Client: A tyrosine stands on a helix in one patch of the sensory transduction protein regX3, from Oscillospiraceae. What does a nanobody need there?

The target is: MALPPREYELLLCLMRNKGQVLRREQLLDKVWGIDFEGGDRAVDGRIKVLRAALGPAGKQIRTVFKVGYKLEEGAHG

The starting nanobody is: QVQLVESGGRLVQTGGSLRLSCAASGDTSSIDAMGWFRQAPGKEREFVAAILWSSGSAYYADSVAGRFTISRDNAKNTVALQMNSLKPEDTAIYYCAANVRLSSGRYRTYWGQGTQVTVSS

This is the structural model for those sequences.
């Protein structure tokens, strides 16, 4: 499966905000923009695809219940 | 439009090192990030590494962390991937990707054509 542009853009958005929780609406605004035709749940589906594409590294993408998603930092030095 | 050209892929021995390079051309002023993906025979394309253009912050797939280093040269619009301690499972076509911020505020990803890396035992 080729990595669709949405999943790469989603990863980069999470990287720009590493360690911070991004609300679903923030992710929609930053990655999809105002004119997309998916429901608000499009983010959830793309996170699932991104996690699968990252393999073991996908575990660093955490779901924060009722809030959104964050990319965890590795061990802090 | 952004065009990406990868170079540096070749045959190397297990334990060896290799440096890949990717040059971006065209409308490069809005590049936000660049990165590398790879695809092994019979497998899906997987993320390898990415670097944010302005800050230089990098992120690596767990399978390459500690062995690969991504770096950028903003003046030349290039990104490089230094690959050390290569293993046969690193054999793949390596693809460069560039993430570009559009005037709308949305992002678009451009892909290169790939460069073959083969690691022999």
């Amino acid at each position: 499966m080729a990595l669709p542009p949405r999943e790469y853009e989603l990863l980069l958005c999470l990287m720009r905000n590493k360690g911070q929780v991004l609300r679903r609406e923030q992710l929609l605004d930053k990655v999809w923009g105002i004119d997309f035709e998916g429901g608000d749940r499009a983010v959830d589906g793309r996170i699932k695809v991104l996690r699968a594409a990252l393999g073991p590294a996908g575990k660093q993408i955490r779901t924060v219940f009722k809030v959104g998603y964050k990319l965890e930092e590795g061990a802090h030095g | 439009q952004v065009q990406l050209v990868e170079s540096g892929g070749r045959l190397v021995q297990t334990g060896g090192s290799l440096r890949l390079s990717c040059a971006a051309s065209g409308d490069t002023s809005s590049i936000d990030a660049m990165g590398w993906f790879r695809q092994a025979p019979g497998k899906e394309r997987e993320f390898v590494a990415a670097i944010l253009w302005s800050s230089g912050s990098a992120y690596y797939a767990d399978s390459v962390a500690g062995r690969f280093t991504i770096s950028r040269d903003n003046a030349k619009n290039t990104v490089a991937l230094q690959m050390n301690s290569l293993k046969p499972e690193d054999t793949a076509i390596y693809y460069c990707a560039a993430n570009v911020r559009l005037s709308s505020g949305r992002y678009r990803t451009y892909w290169g054509q790939g460069t073959q890396v083969t690691v022999s035992s």

Consultant: That is target Y8, near L12, M15 and R16. Every structure and outcome here is computed, not measured. Numbering runs sequentially along each chain, not by an antibody scheme. Changes are always in the binder, and the residues they touch are the target's.

Client: The first step is A50W with L52H, in CDR2. A50 rests on Y8, and L52 on M15 and R16. Is the target predicted to be bound less tightly?

Consultant: Yes, less tightly, with no reliable pose. Tryptophan may crowd Y8, or polar histidine may suit M15 poorly.

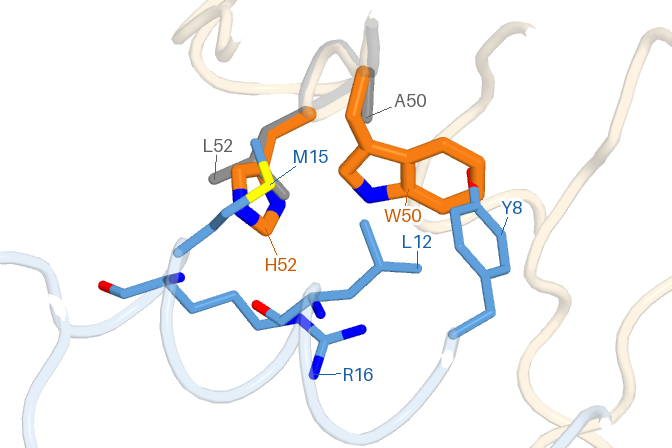
A50W and L52H on the earlier pose near target Y8, L12, M15 and R16, with old side chains gray, new ones orange and target residues blue. The close-ups each come from a single predicted structure, whose polar contacts are dashed; the text follows the consensus of the predictions, so the two can differ.

Client: A97 and T109, in CDR3, both touch Y8. Do A97F and T109L give better predicted affinity than the start?

Consultant: No, poorer, and the placement is uncertain. Two larger side chains may not fit against one ring.

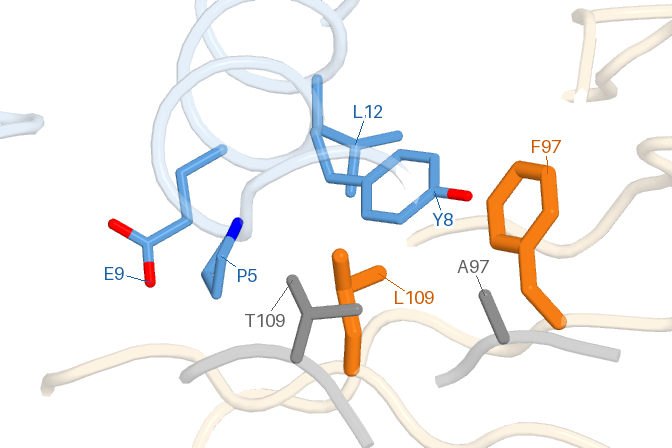
A97F and T109L near target P5, Y8, E9 and L12.

Client: Imagine T109L with R108S instead, where R108 only grazes E9. How does affinity compare?

Consultant: It is predicted to be comparable, though without a trustworthy pose, so the starting design stays. This hints that A97F was the previous step's problem.

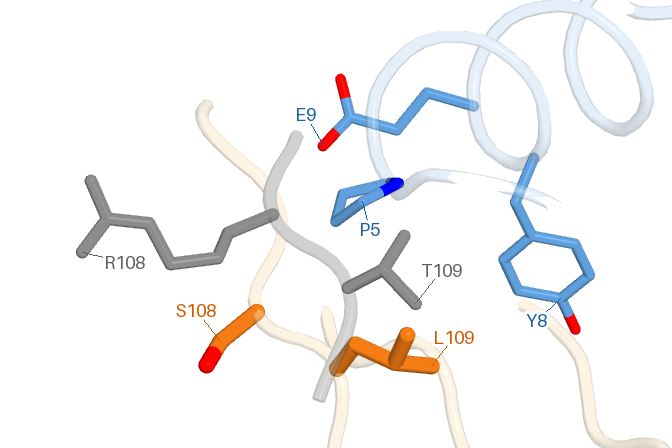
R108S and T109L near target P5, Y8 and E9.

Client: A33, in CDR1, touches L12. Y59, in CDR2, lies against L11, M15 and L71 and hydrogen-bonds to Q60 and the A57 backbone. Do A33F and Y59F bring stronger binding?

Consultant: No, predicted binding weakens and no pose is convincing. Losing the tyrosine's hydroxyl or adding bulk beside L12 could be responsible.

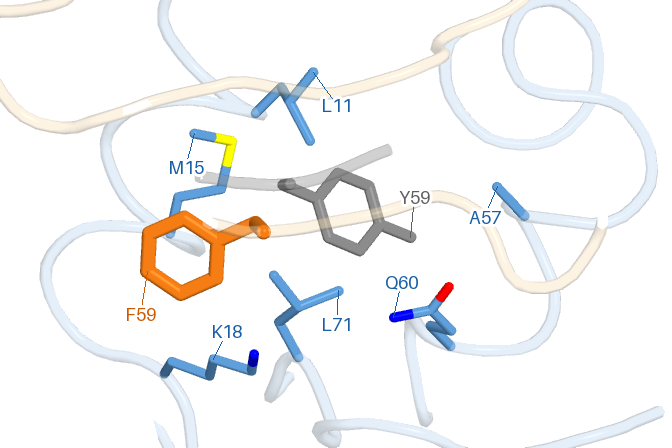
Y59F near target L11, M15, K18, A57, Q60 and L71.

Client: G35, in CDR1, bonds to Y8 through its backbone, and A97 touches the same residue. Will G35N and A97P loosen binding?

Consultant: No, it is predicted to tighten, making this the best design so far. Neither new residue holds a steady contact, but the binder shifts. Its framework E46 meets P56, and its F47 gains A57 and a backbone bond to L54, while binder A33, F37 and Y59 leave L12, Y8 and L11 respectively. The new seating may explain the gain.

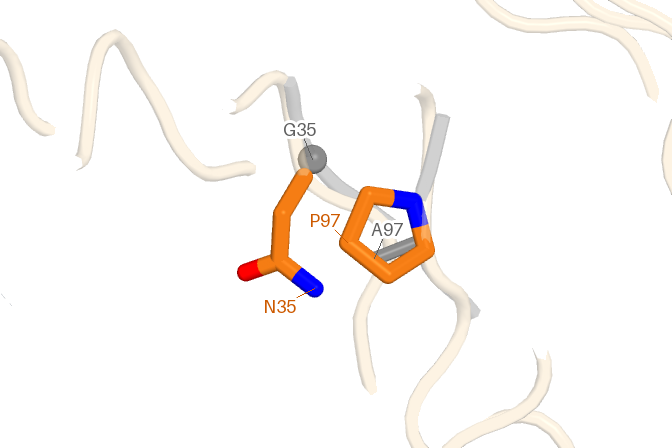
G35N and A97P, with the old binder laid onto the new pose.

Client: A33 now just brushes L12. Y59 lies against M15, K18 and L71, bonding to Q60 and the E72 backbone. Do A33G and Y59H improve affinity?

Consultant: No, predicted affinity is far poorer, with no dependable pose. Histidine probably cannot match tyrosine's reach, though glycine may also loosen CDR1.

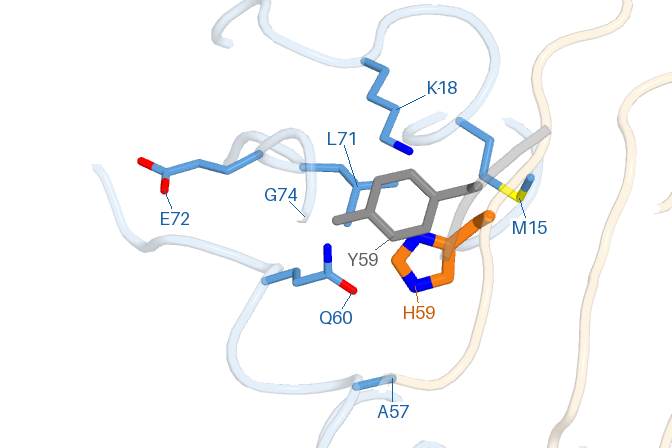
Y59H near target M15, K18, A57, Q60, L71, E72 and G74.

Client: A58, in CDR2, makes a backbone bond to K18. N99, in CDR3, touches and hydrogen-bonds to Y8. How would a version with A58Y and N99G compare?

Consultant: Its predicted affinity is much higher, and both changes carry forward. Y58 keeps the K18 bond. G99 and binder A33 now bond to Y8 through their backbones, binder T109 bonds to the L3 backbone, and binder W111 touches A2. Removing a side chain may let Y8 settle closer, but Y58's share is unknown.

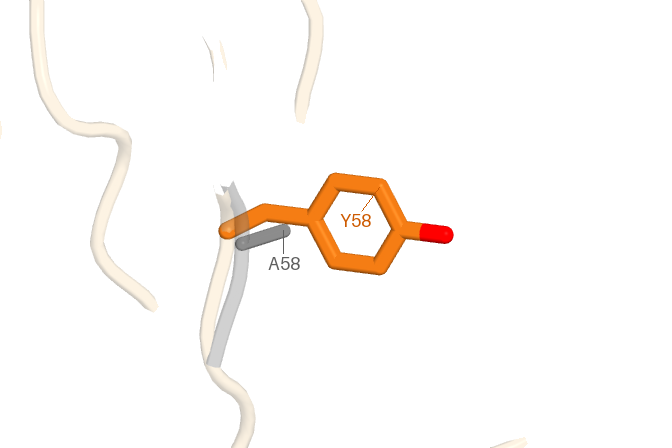
A58Y, with no target residue close enough to draw.

Client: L52 covers M15 and R16. Y107, in CDR3, lies on Y8, E9 and L12, with a backbone bond to E9. Do L52G and Y107N strengthen binding?

Consultant: No, it is expected to weaken sharply, and the pose is unresolved. Both changes remove surface that probably shields the helix's nonpolar side chains.

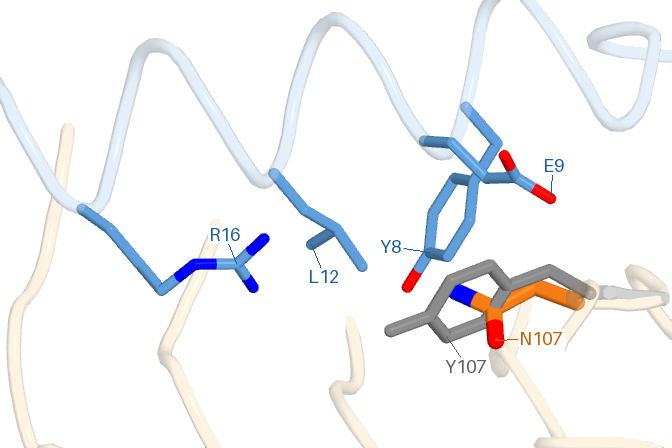
Y107N on the earlier pose near target Y8, E9, L12 and R16.

Client: P97 has no lasting contact, while T109 touches Y8 and bonds to the L3 backbone. Is the target held less tightly after P97A and T109L?

Consultant: No, more tightly in the prediction, so this becomes the best design so far. A97 has no steady contact either, but L109 nestles against L3 and Y8. Binder N35 now meets Y8, while binder A33, G99 and Y107 lose their bonds or packing there. Leucine plausibly suits this nonpolar corner, although it brought no gain earlier, and removing proline may help too.

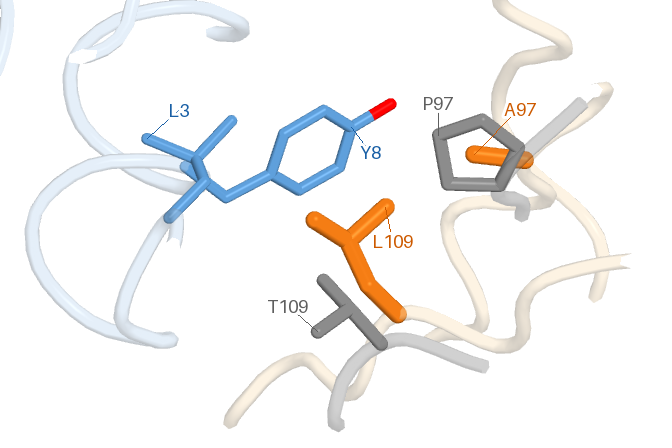
P97A and T109L near target L3 and Y8.

Client: S57, in CDR2, skims M15 and K18, and L109 sits on L3 and Y8. Do S57T and L109Y give better affinity?

Consultant: No, far poorer predicted affinity. Both keep their partners, binder G99 regains its Y8 bond, and binder W111 touches A2. The contacts do not explain the drop.

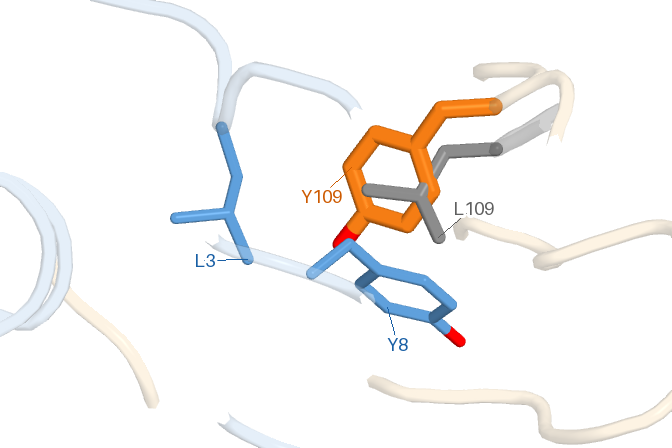
L109Y near target L3 and Y8.

Client: N35 now touches and hydrogen-bonds to Y8. Imagine N35G together with L109T, replacing the leucine on L3 and Y8. How does that compare?

Consultant: Predicted affinity is much lower, with no clear placement. Shrinking two of Y8's neighbours probably leaves its ring poorly supported.

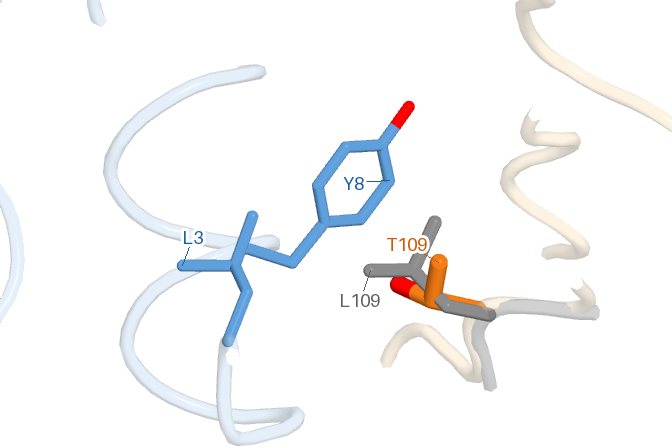
L109T on the earlier pose near target L3 and Y8.

Client: A33 grazes Y8 and L12. Y107 lies on E9 and L12 and hydrogen-bonds to E9 and R16. Do A33P and Y107L bring stronger binding?

Consultant: No, modelled binding weakens greatly. P33 packs against Y8 and L12 and bonds to Y8. L107 touches Y8 and E9 but loses L12 and both bonds. Binder R101 takes over the E9 salt bridge from binder R106, which also loses its bond to the V31 backbone. The disturbed CDR3 network may outweigh the added packing.

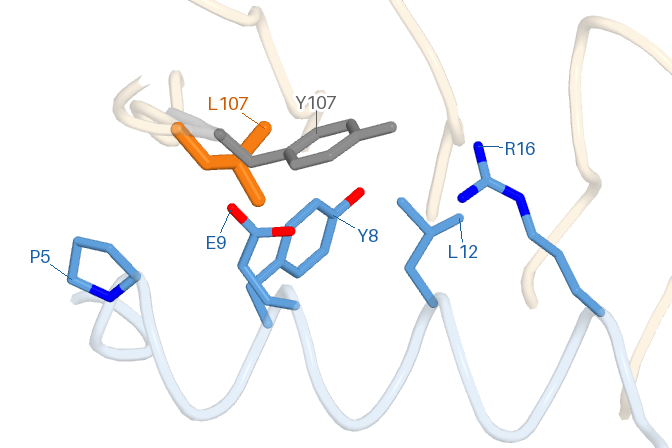
Y107L near target P5, Y8, E9, L12 and R16.

Client: Y58 has its backbone bond to K18, and L109 its packing on L3 and Y8. Will Y58D and L109Y loosen binding?

Consultant: Yes, it is predicted to be far looser. D58 keeps the bond, but Y109 loses L3 and binder Y59 leaves K18. Both steps with L109Y fare badly, suggesting that tyrosine fits poorly there, though neither isolates it.

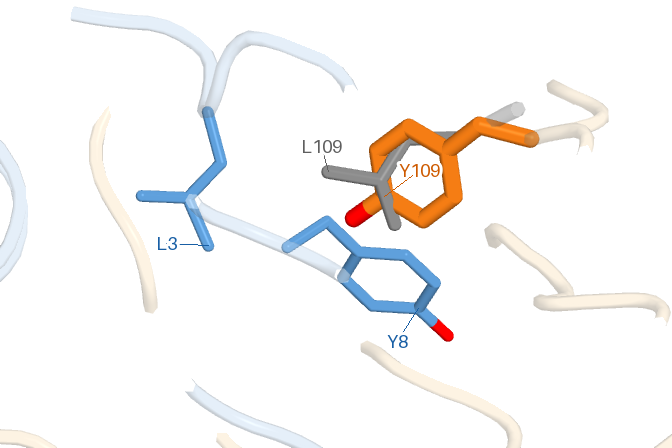
L109Y near target L3 and Y8.

Client: L52 spans M15 and R16, and Y59 packs around M15 and L71 while bonding to Q60 and E72. Do L52T and Y59F give better affinity?

Consultant: No, predicted affinity is much poorer. T52 keeps only M15. F59 adds packing on L11, L54 and A57 but loses K18 and both hydrogen bonds. Extra nonpolar contact apparently cannot make up for these losses.

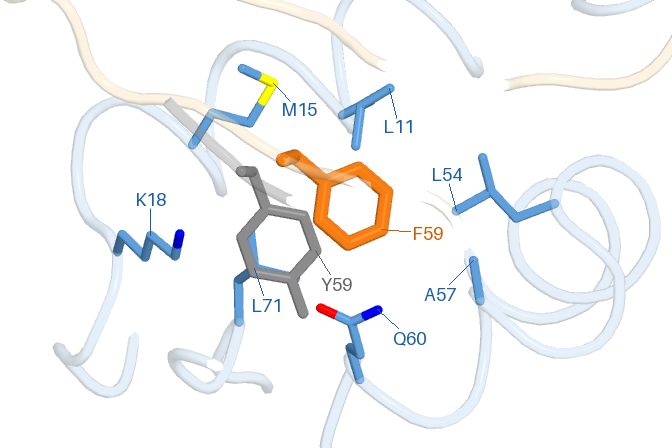
Y59F near target L11, M15, K18, L54, A57, Q60 and L71.

Client: N35 bonds to Y8, which G99 only brushes. How would a version with N35G and G99N compare?

Consultant: Its computed affinity is far lower. G35 hardly reaches Y8, N99 touches L12, and the pose shifts. Binder F37 returns to Y8, while binder E46 and F47 lose their earlier gains at P56, L54 and A57. The N35 and G99 pairing probably supports the better seating.

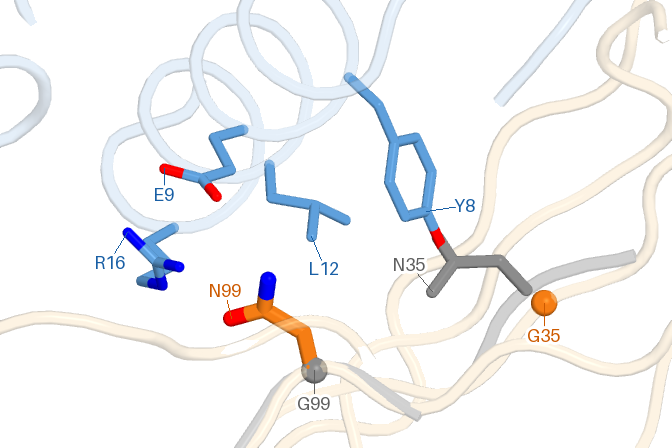
N35G and G99N near target Y8, E9, L12 and R16, with the old binder laid onto the new pose.

Client: Y59 bonds to Q60 and E72. R106, in CDR3, sits against the like-charged R6, forms a salt bridge with E9 and bonds to the V31 backbone. Do Y59I and R106Y strengthen binding?

Consultant: No, predicted binding weakens sharply, with no credible pose. Any relief from repulsion by R6 seems outweighed by losing the salt bridge, the tyrosine at 59, or both.

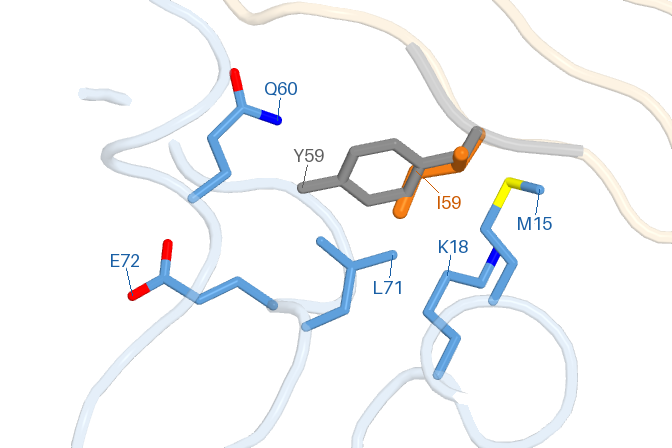
Y59I on the earlier pose near target M15, K18, Q60, L71 and E72.

Client: Which design comes out best overall?

Consultant: The one carrying G35N, A58Y, N99G and T109L. It is predicted to bind far better than the start, with a moderately confident interface.

Its sequence is: QVQLVESGGRLVQTGGSLRLSCAASGDTSSIDAMNWFRQAPGKEREFVAAILWSSGSYYYADSVAGRFTISRDNAKNTVALQMNSLKPEDTAIYYCAAGVRLSSGRYRLYWGQGTQVTVSS

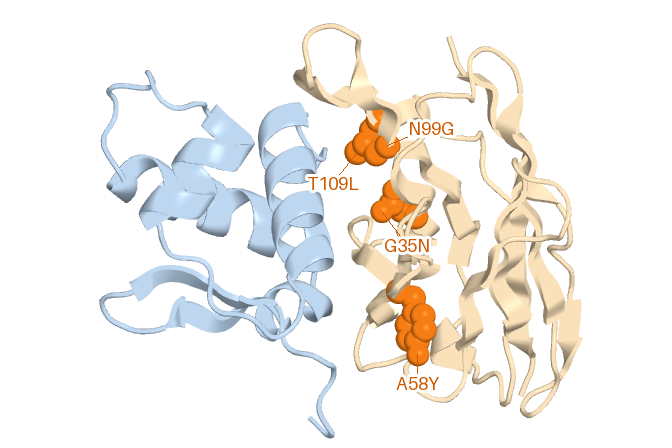
The final complex, with the target pale blue, the binder pale orange and side chains that differ from the start as orange spheres.

Client: So what does this target want?

Consultant: Around target Y8, the predictions favor a hydrogen-bonding asparagine at binder 35, glycine at 99, and leucine at 109, which also reaches L3. They favor leucine at binder 52 over M15 and R16, and tyrosines at 59 and 107 that both pack and hydrogen-bond. Binder D32 and R106 supply opposite charges to target R16 and E9, while binder Y58 and F47 make backbone bonds to K18 and L54.

Since changes come in pairs, individual effects remain inferences. Still, the predictions argue against large rings at binder 50, 97 or 109, shrinking L52, and replacing Y59 or Y107.